Designing an antibody against a Neptunomonas DUF4288 protein

A binding site made largely of beta strands, with acidic, basic, aromatic and aliphatic side chains lying side by side, poses a problem of matching. A binder must cover the nonpolar patches without stranding the neighboring charges away from both water and a partner. Our site is on a DUF4288 domain-containing protein from Neptunomonas, and our binder is an antibody Fv. Every structure and outcome here is a computer prediction, and none is a laboratory measurement.

The target sequence: MNSLYRYLHVIAYQEQEGLPSVVKVSSADHSYEDAGTNVTCTASRYEFSDGAIICCTEESDDDENDALCAEYWLTYRVLEHPENVIEPAMKQFTNRCQQAFWLKMQAVSR

The starting binder: VH: EVQLQQSGAELVKPGASVKLSCTASGFSIKHPDFHWVKQRPEQGLEWIGRIDPLFGDIRYDPKFQGKATITADTSSNSAYLQVSSLTSEDTAVYYCARARYSGKPLLYWGQGTSVTVSS VL: DIQMTQTTSSLSASLGDRVTISCRASQDVEYNLNWYQQKPDGTVKLLIYYANNLHSGVPSRFSGSGSGTDYSLTISNLEQEDVATYFCQQLEEEIGTFGGGTKLEIK

Predicted starting complex, target first:
Amino acid sequence: MNSLYRYLHVIAYQEQEGLPSVVKVSSADHSYEDAGTNVTCTASRYEFSDGAIICCTEESDDDENDALCAEYWLTYRVLEHPENVIEPAMKQFTNRCQQAFWLKMQAVSR
Amino acid sequence: EVQLQQSGAELVKPGASVKLSCTASGFSIKHPDFHWVKQRPEQGLEWIGRIDPLFGDIRYDPKFQGKATITADTSSNSAYLQVSSLTSEDTAVYYCARARYSGKPLLYWGQGTSVTVSS
Amino acid sequence: DIQMTQTTSSLSASLGDRVTISCRASQDVEYNLNWYQQKPDGTVKLLIYYANNLHSGVPSRFSGSGSGTDYSLTISNLEQEDVATYFCQQLEEEIGTFGGGTKLEIK
């Protein structure tokens, strides 16, 4: 029941019937310099109607690569579980294409 | 230059506690995850846990729950590992390591701190 | 917990050889698998991340492959500096479990 997919689907495609809804979103820019490289970082905190709290961190180097599947780290981490534990508690993608594909494949197996 | 400078070797008695430090230079410890790894003599690497200072999130391998305590102090740009109730099984080299991207590979490693527990 | 198994604990090979080091996870880790090199002096560095991405500055003779539960590190054209112990690590479920390591020696 408490698959991480269900929550990520709500984050990506908004509200769906039978899924927990997002009740609060807060985002912050946490970009930093790392050994002379600028790392663009956005951290978003999603609070869900069932008490789940999920963080999404989006990180990339400061370069000009606009390729659709360019390296772009997305990390989802469960900060607070609802009554029923969410599994997996963390999911990572190395680019936006991997995320989109994963969400599509999870929808088919639903 | 990114460096993780770890505290010096420790010789401690059974039953005591030890607190190891890892000081970062070339980056702030506020963002990337800091990890601690144990290696007993002639053994492999054991992941102890990590701290994400950004979200105040700390995670331990269940094997080390209650044995290890990980903290960070952003004012000194340092992470710490406390190992309590020391036994001969705690004799090891302890590494700190840092992921560049949250939850990612351990890109930068400290030099290790040797802890010897002797009776 | 996810268990990581490197069944070969020690491997001996000649300069110029191609060697493959295997790593098996107890469950699907969805490419969240890294490879590290630990030199005899204890120095550890990242080689491969996310199963098959070569970390910047790592020689191209290193490569990673695999999916699901089975992953491999391949070293082609073995050099003396490759004497080390090689560890896989998974980070799929917030616990960064390491394999037992494979010690590589050159004959």

Numbering runs sequentially along each chain and follows no antibody scheme. Residues marked heavy or light belong to the binder. Each design is made from the running best and compared with it, beginning with the starting binder.

Carrying light N32W, in CDR-L1, the binder is predicted to attach far more firmly. The asparagine only grazes target Q92, whereas the tryptophan lies against target W73, Q92, F93 and T94. Its broad ring plausibly buries surface that a small amide cannot cover. Light L91 also gains a backbone hydrogen bond to target Q92, and light E94 a salt bridge to target R77. This becomes the running best.

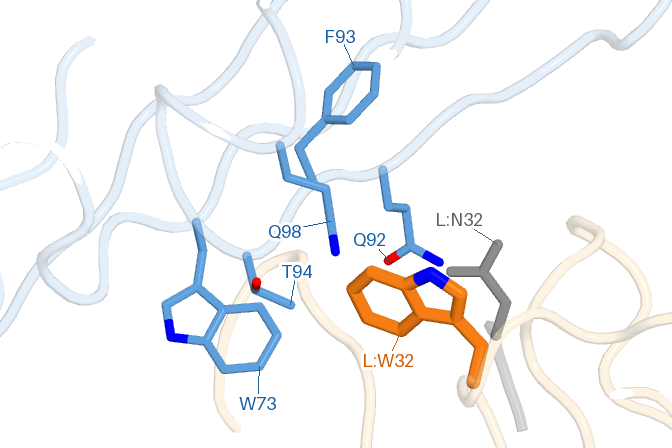
Light N32W beside target W73, Q92, F93 and T94, with the old side chain gray, the new one orange and target residues blue. Here and below, any dashes link polar atoms that lie close in one sampled model; some don't hold up in repeat predictions, and the text doesn't count them.

Computationally, heavy R59I + R98H + S102T + Y108M binds much less favorably than the running best. In CDR-H3, heavy H98 loses the arginine's salt bridge to target D34, and heavy T102 trades hydrogen bonds to target E59 and T75 for close contact around target T57, W73 and T75. Faint contacts at heavy 59 and 108 vanish. Lost polar pairing may explain the decline, though no single replacement can be blamed.

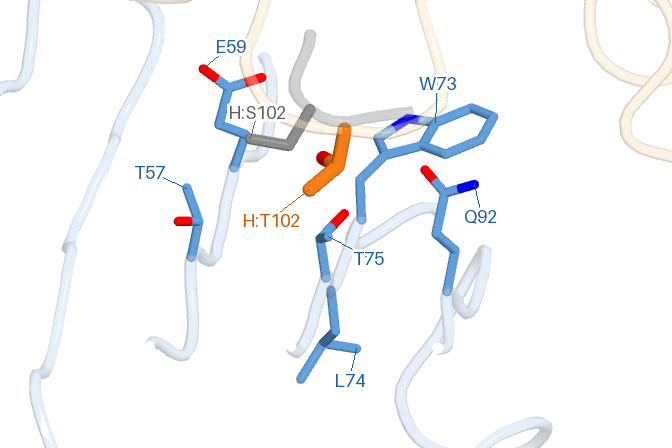
Heavy S102T among target T57, E59, W73 and T75.

Heavy L54H + D57L with light W32Y + E94D appears strongly detrimental to predicted binding. Light Y32 still meets target W73 and Q92 but no longer reaches F93 or T94, so the smaller ring may cover too little. Heavy L57 moves from target L79 to the charged R77. Heavy H54 stays against target H30, and light D94 keeps the salt bridge to target R77.

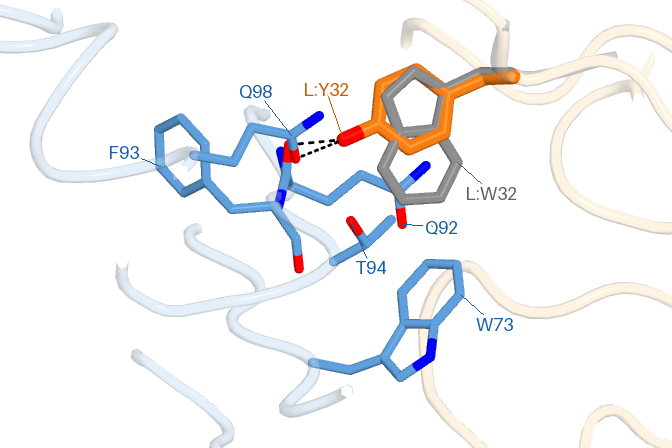
Light W32Y beside target W73, Q92, F93 and T94.

Owing to heavy D33A + L54Q + Y101N + Y108N, the modelled complex weakens greatly. Heavy A33 cannot form the aspartate's salt bridge to target R77. Heavy N101 gives up the tyrosine's contacts with target V39, E59, W73 and D61 for a hydrogen bond to target Q92, while heavy Q54 hydrogen-bonds to target H30. The whole binder shifts, making individual causes hard to separate.

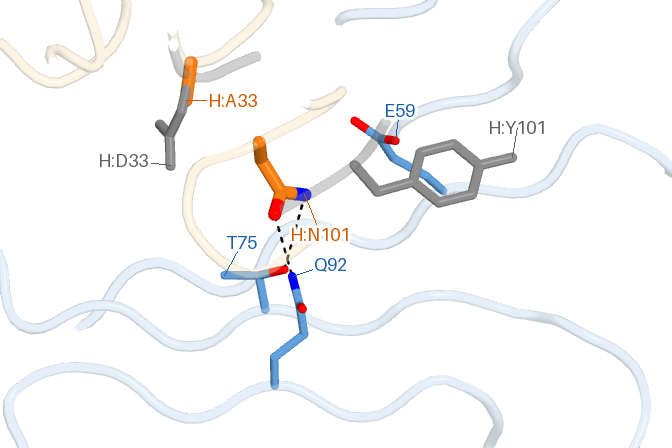
Heavy Y101N + D33A with target E59, T75 and Q92, the old binder laid onto the new pose.

For heavy F55L + R59F + G103Q with light Y50L, the affinity forecast is a steep decline from the running best. Heavy F55, in CDR-H2, covers target A43, C55, T57 and L79, a mostly nonpolar patch from which the leucine largely withdraws. Heavy D52 loses its salt bridge to target R77, and light L50 cannot hydrogen-bond to target Q98. New contacts from heavy Q103 and light L50 to target W73 apparently do not compensate.

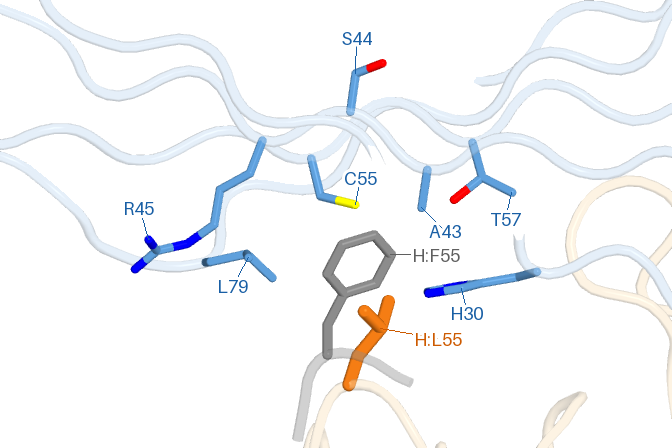
Heavy F55L with target A43, C55, T57 and L79.

The thing to know about heavy P32F + L54V + Y101L with light N53R is that it strengthens the predicted interaction. In CDR-L2, where the asparagine had no lasting partner, light R53 forms a salt bridge to target E71 and a hydrogen bond to target T94. A long cation suits that acidic neighbor. Heavy L101 settles against target T57, while heavy F32 and V54 stay beside target Y32 and H30 respectively. Heavy D57 replaces heavy D33 in pairing with target R77. All four replacements enter the running best and share the credit.

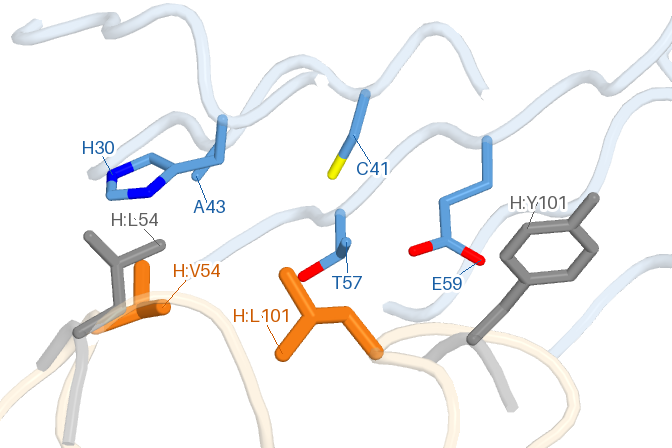
Heavy Y101L + L54V with target H30, C41, T57 and E59, the old binder laid onto the new pose.

With heavy K30T + D52E and light E92Y + E94D, the binder is expected to attach about as firmly as before. Heavy 52 and 57 lose their salt bridges to target R77, but heavy D33 regains one and light D94 preserves the glutamate's. The acids around this arginine seem able to substitute for one another. Heavy 30 and light 92 remain peripheral, and the running best stands.

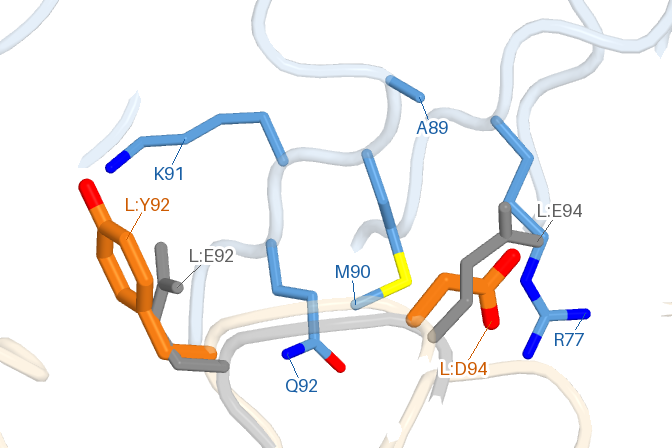
Light E94D + E92Y near target R77, M90, K91 and Q92.

In the computation, heavy S102A binds comparably to the running best. The serine hydrogen-bonds to the backbone of target T57 and rests against target E59 and W73. The alanine instead uses its own backbone to bond to target T75. The hydroxyl therefore seems dispensable, although with no gain the serine stays.

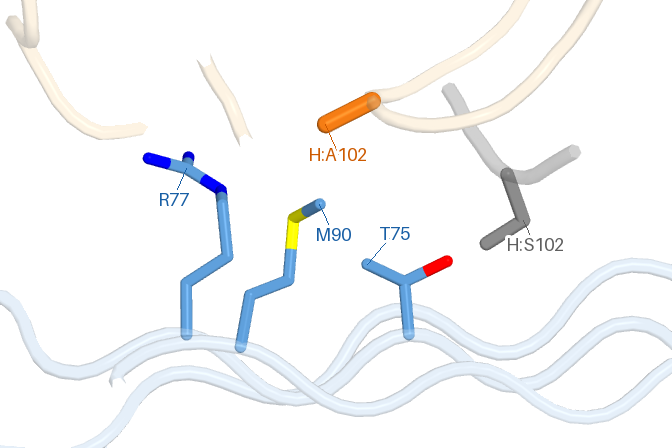
Heavy S102A with target T75, R77 and M90, the old binder laid onto the new pose.

Heavy V54F + F55M + R59L with light R53S appears detrimental to binding in the model. Heavy M55 retains only target C55 from the phenylalanine's patch, and heavy L59 loses a hydrogen bond to the backbone of target V78. Light S53 reaches neither target E71 nor T94. Heavy F54 simply keeps the contact with target H30, so the ring there adds no evident compensation.

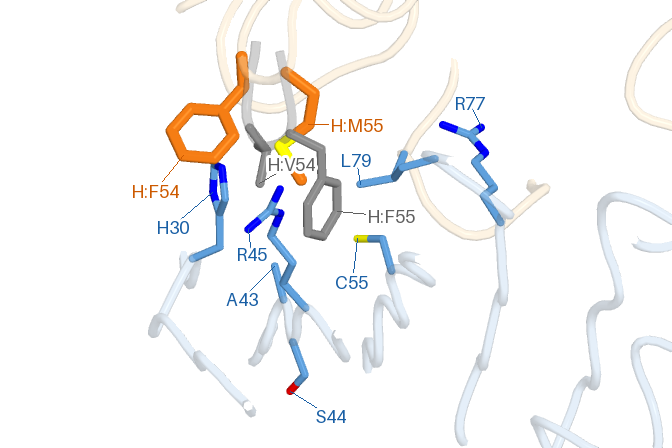
Heavy F55M + V54F with target H30, A43, S44, C55 and L79.

With heavy F55I + R59V + R100K and light E94Y, the predicted complex weakens sharply. Heavy I55 leaves the nonpolar patch for target R77, and heavy V59 loses the bond to target V78. Heavy K100 keeps a salt bridge to target D61 but lets go of target Y32 and V39. Light Y94 still touches target M90, yet has no charge to offer target R77. Several of these losses may contribute.

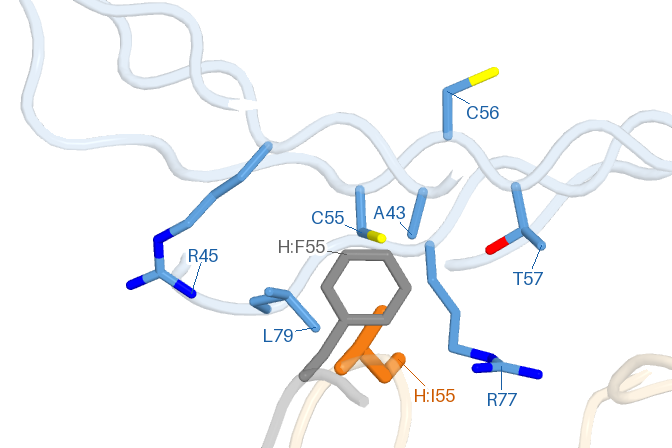
Heavy F55I with target A43, C55, R77 and L79.

The affinity prediction for heavy F55N is a large drop from the running best. The small polar amide holds none of the ring's contacts with target A43, S44, C55 and L79. Its neighbors suffer too: heavy D52 loses its salt bridge to target R77, and heavy V54 leaves target H30. Because this replacement stands alone, we can infer that the phenylalanine matters, probably by anchoring CDR-H2.

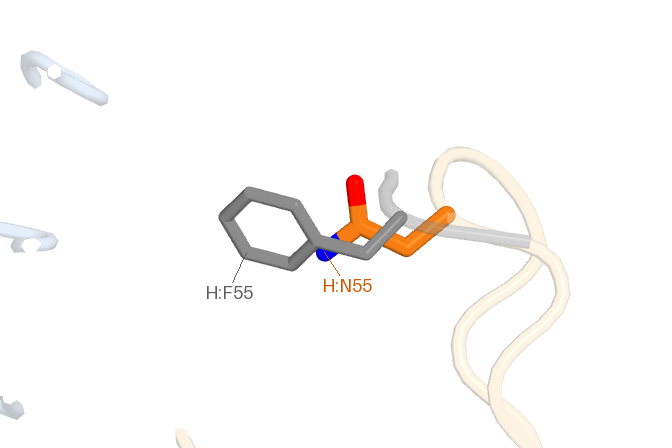
Heavy F55N, the old binder laid onto the new pose, with no target residue near enough to draw.

What matters about heavy R50K + V54F + R98K + S102Y is that it greatly weakens the modelled interaction. Heavy K98 still pairs with target D34, heavy F54 still meets target H30, and heavy K50 sits clear of the target. The bulky heavy Y102, however, lies against target T75 and R77, while heavy D52 loses its salt bridge and heavy F55 slips off target S44 and L79. Crowding is a reasonable guess, since alanine is tolerated at heavy 102 and threonine and tyrosine occur only in poorer designs.

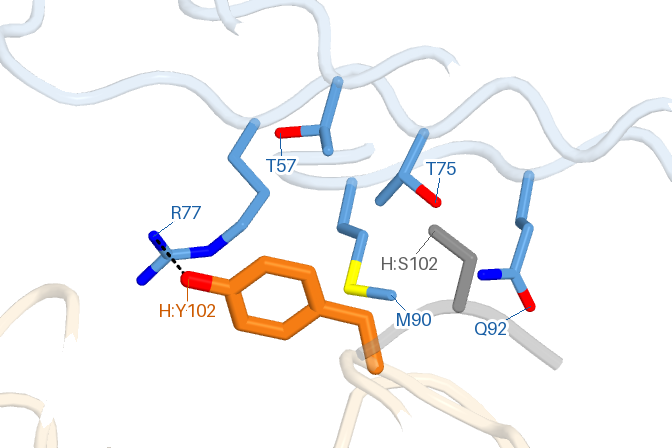
Heavy S102Y with target T57, T75, R77 and Q92, the old binder laid onto the new pose.

Carrying heavy K30L + L101G + L107M and light E94D, the binder is predicted to hold less firmly. Heavy G101 has no side chain to set against target T57, and heavy S102 draws away from target E59 and W73. Glycine may also loosen the loop. Heavy 30 and 107 have little contact to lose, and light D94 keeps its partners, target R77 and M90, so suspicion falls on the glycine.

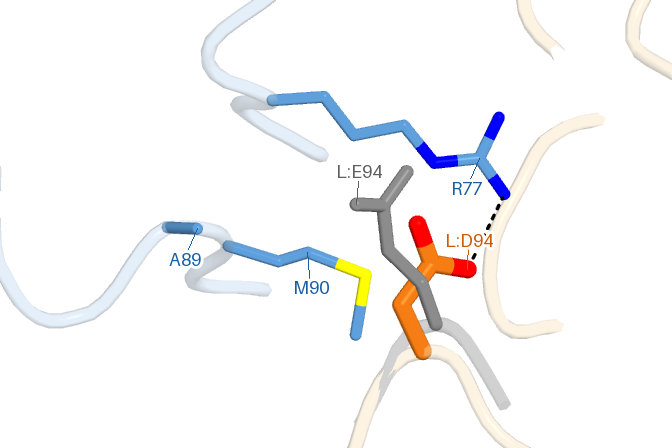
Light E94D with target R77, A89 and M90.

By computation, heavy F55Y + R98Q with light Y50L + E92Y binds far less favorably than the running best. Heavy Y55 touches target R45 and C55 but leaves A43, S44 and L79, perhaps because its hydroxyl fits the patch poorly. Neutral heavy Q98 loses the salt bridge to target D34, although heavy R100 picks one up. Light L50 drops the hydrogen bond to target Q98, and light Y92 stays marginal.

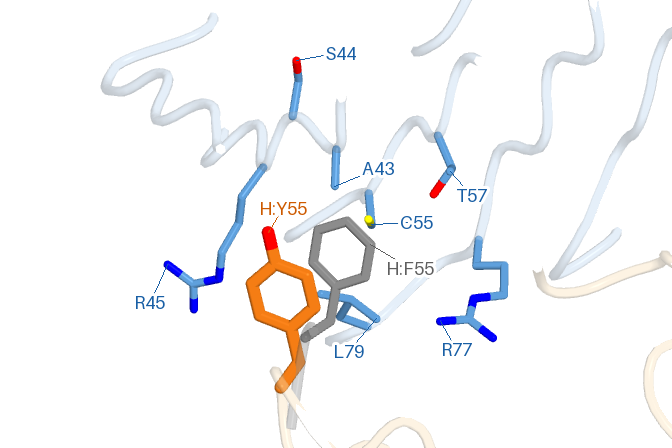
Heavy F55Y with target A43, S44, R45, C55 and L79.

Light W32N appears detrimental to predicted binding. The restored asparagine hydrogen-bonds to target Q92 but leaves target W73, F93 and T94 without the ring's cover. Salt bridges gained by heavy D33 and light E92 do not make up the difference. Tested alone in both directions, this position favors tryptophan, most likely for the surface it buries.

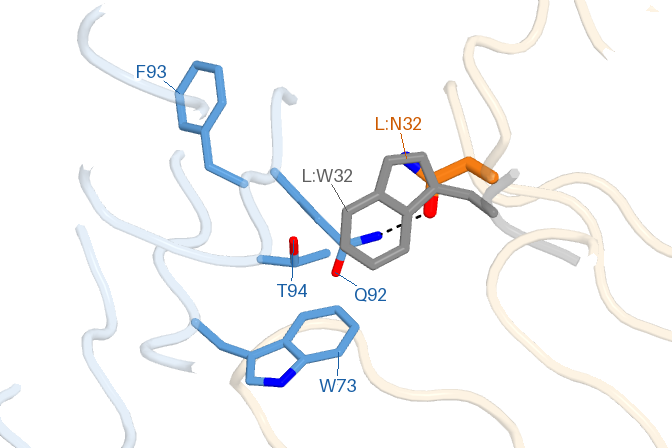
Light W32N beside target W73, Q92, F93 and T94.

Owing to heavy D33N + R100S with light L91T + E93D, the modelled complex strengthens. Heavy S100 gives up the arginine's salt bridges to target E59 and D61, making just a hydrogen bond to E59. Meanwhile heavy L101 gains contact with target H30 and C41, and heavy F55 with target T57. Removing a long side chain may let the loops sit closer, but that effect is not isolated. Heavy N33 has no stable partner, light T91 keeps the backbone bond to target Q92, and light D93 remains peripheral. All four join the running best.

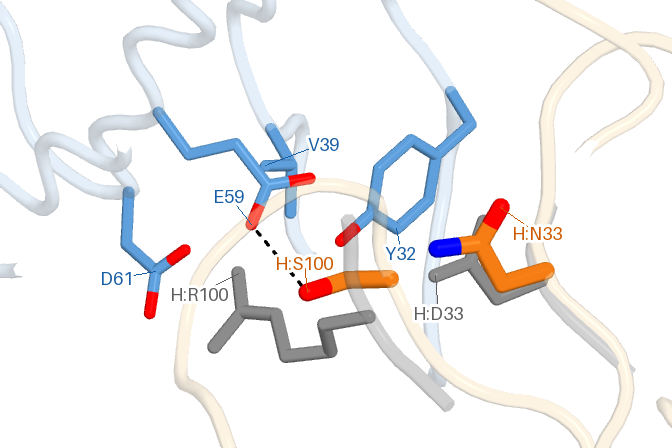
Heavy R100S + D33N with target Y32, V39, E59 and D61.

For heavy F55M + S100L with light Y49A + Y50P, predicted affinity falls far below the running best. Heavy M55 keeps target C55 and L79 but loses A43, S44 and T57. Heavy L100 puts hydrocarbon against the acidic target E59 in place of a hydrogen bond. Light A49, in the framework, no longer reaches target W73, and light P50 nearly abandons target T94 and loses Q98. Both chains give up coverage together.

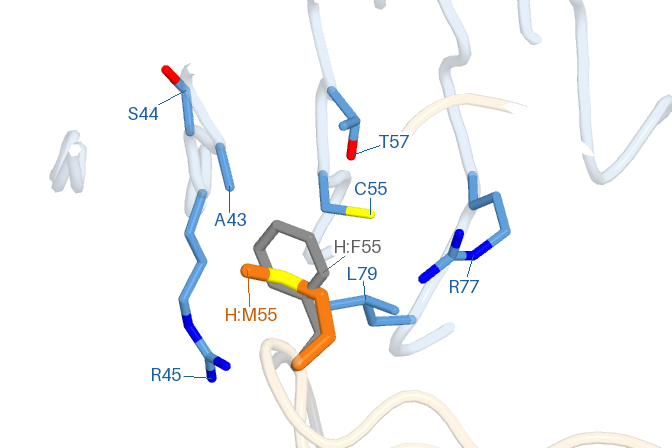
Heavy F55M with target A43, S44, C55, T57 and L79.

The point about heavy R50K + L101F with light Y50I + D93V is that it leaves the predicted interaction about the same. Heavy F101 stays on target T57, exchanging H30 and C41 for E59 and T75. Light I50 loses the bond to target Q98 but touches W73 and T94, suggesting that this bond is not essential. Heavy K50 remains a positive charge near target R77, and light V93 only skims target M90. None of these is kept.

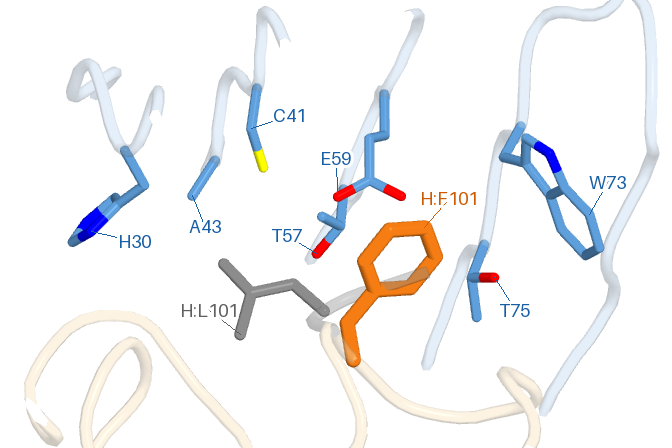
Heavy L101F among target H30, C41, T57, E59 and T75.

The best design overall thus carries heavy P32F + D33N + L54V + R100S + Y101L and light N32W + N53R + L91T + E93D. It is predicted to bind far better than the starting binder, and its interface is modelled with confidence.

Its sequence: VH: EVQLQQSGAELVKPGASVKLSCTASGFSIKHFNFHWVKQRPEQGLEWIGRIDPVFGDIRYDPKFQGKATITADTSSNSAYLQVSSLTSEDTAVYYCARASLSGKPLLYWGQGTSVTVSS VL: DIQMTQTTSSLSASLGDRVTISCRASQDVEYWLNWYQQKPDGTVKLLIYYANRLHSGVPSRFSGSGSGTDYSLTISNLEQEDVATYFCQQTEDEIGTFGGGTKLEIK

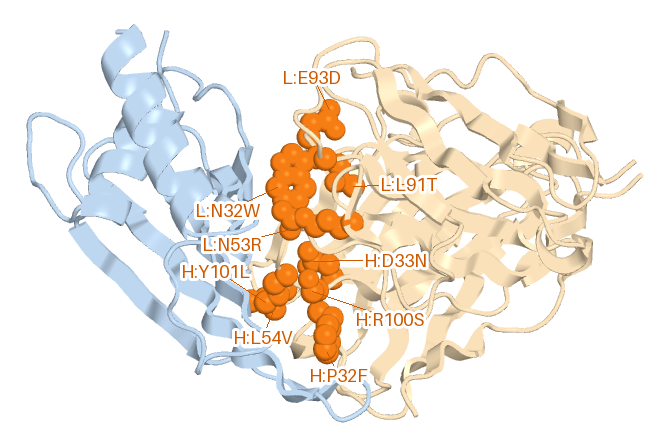
The whole final complex, with the target pale blue, the binder pale orange and side chains that differ from the start as orange spheres.

For this target, the predictions most clearly favor two aromatic anchors: tryptophan at light 32 over target W73, Q92, F93 and T94, and phenylalanine at heavy 55 over target A43, S44, C55, T57 and L79. Every design that replaces either fares worse, even with tyrosine, although only the exchanges with asparagine are tested alone.

With less certainty, the predictions favor small residues at heavy 100 and 102 flanking a substantial hydrophobic one at heavy 101, near target T57 and E59. They favor acids around target R77, supplied by heavy 52, heavy 57 and light 94, and arginines at light 53 for target E71, heavy 98 for target D34 and heavy 59 for the backbone of target V78. They disfavor shrinking either anchor and, more tentatively, adding bulk at heavy 102 or stripping the side chain from heavy 101. An extra salt bridge does not by itself ensure better predicted binding, so charge pairs are best arranged around well-seated rings.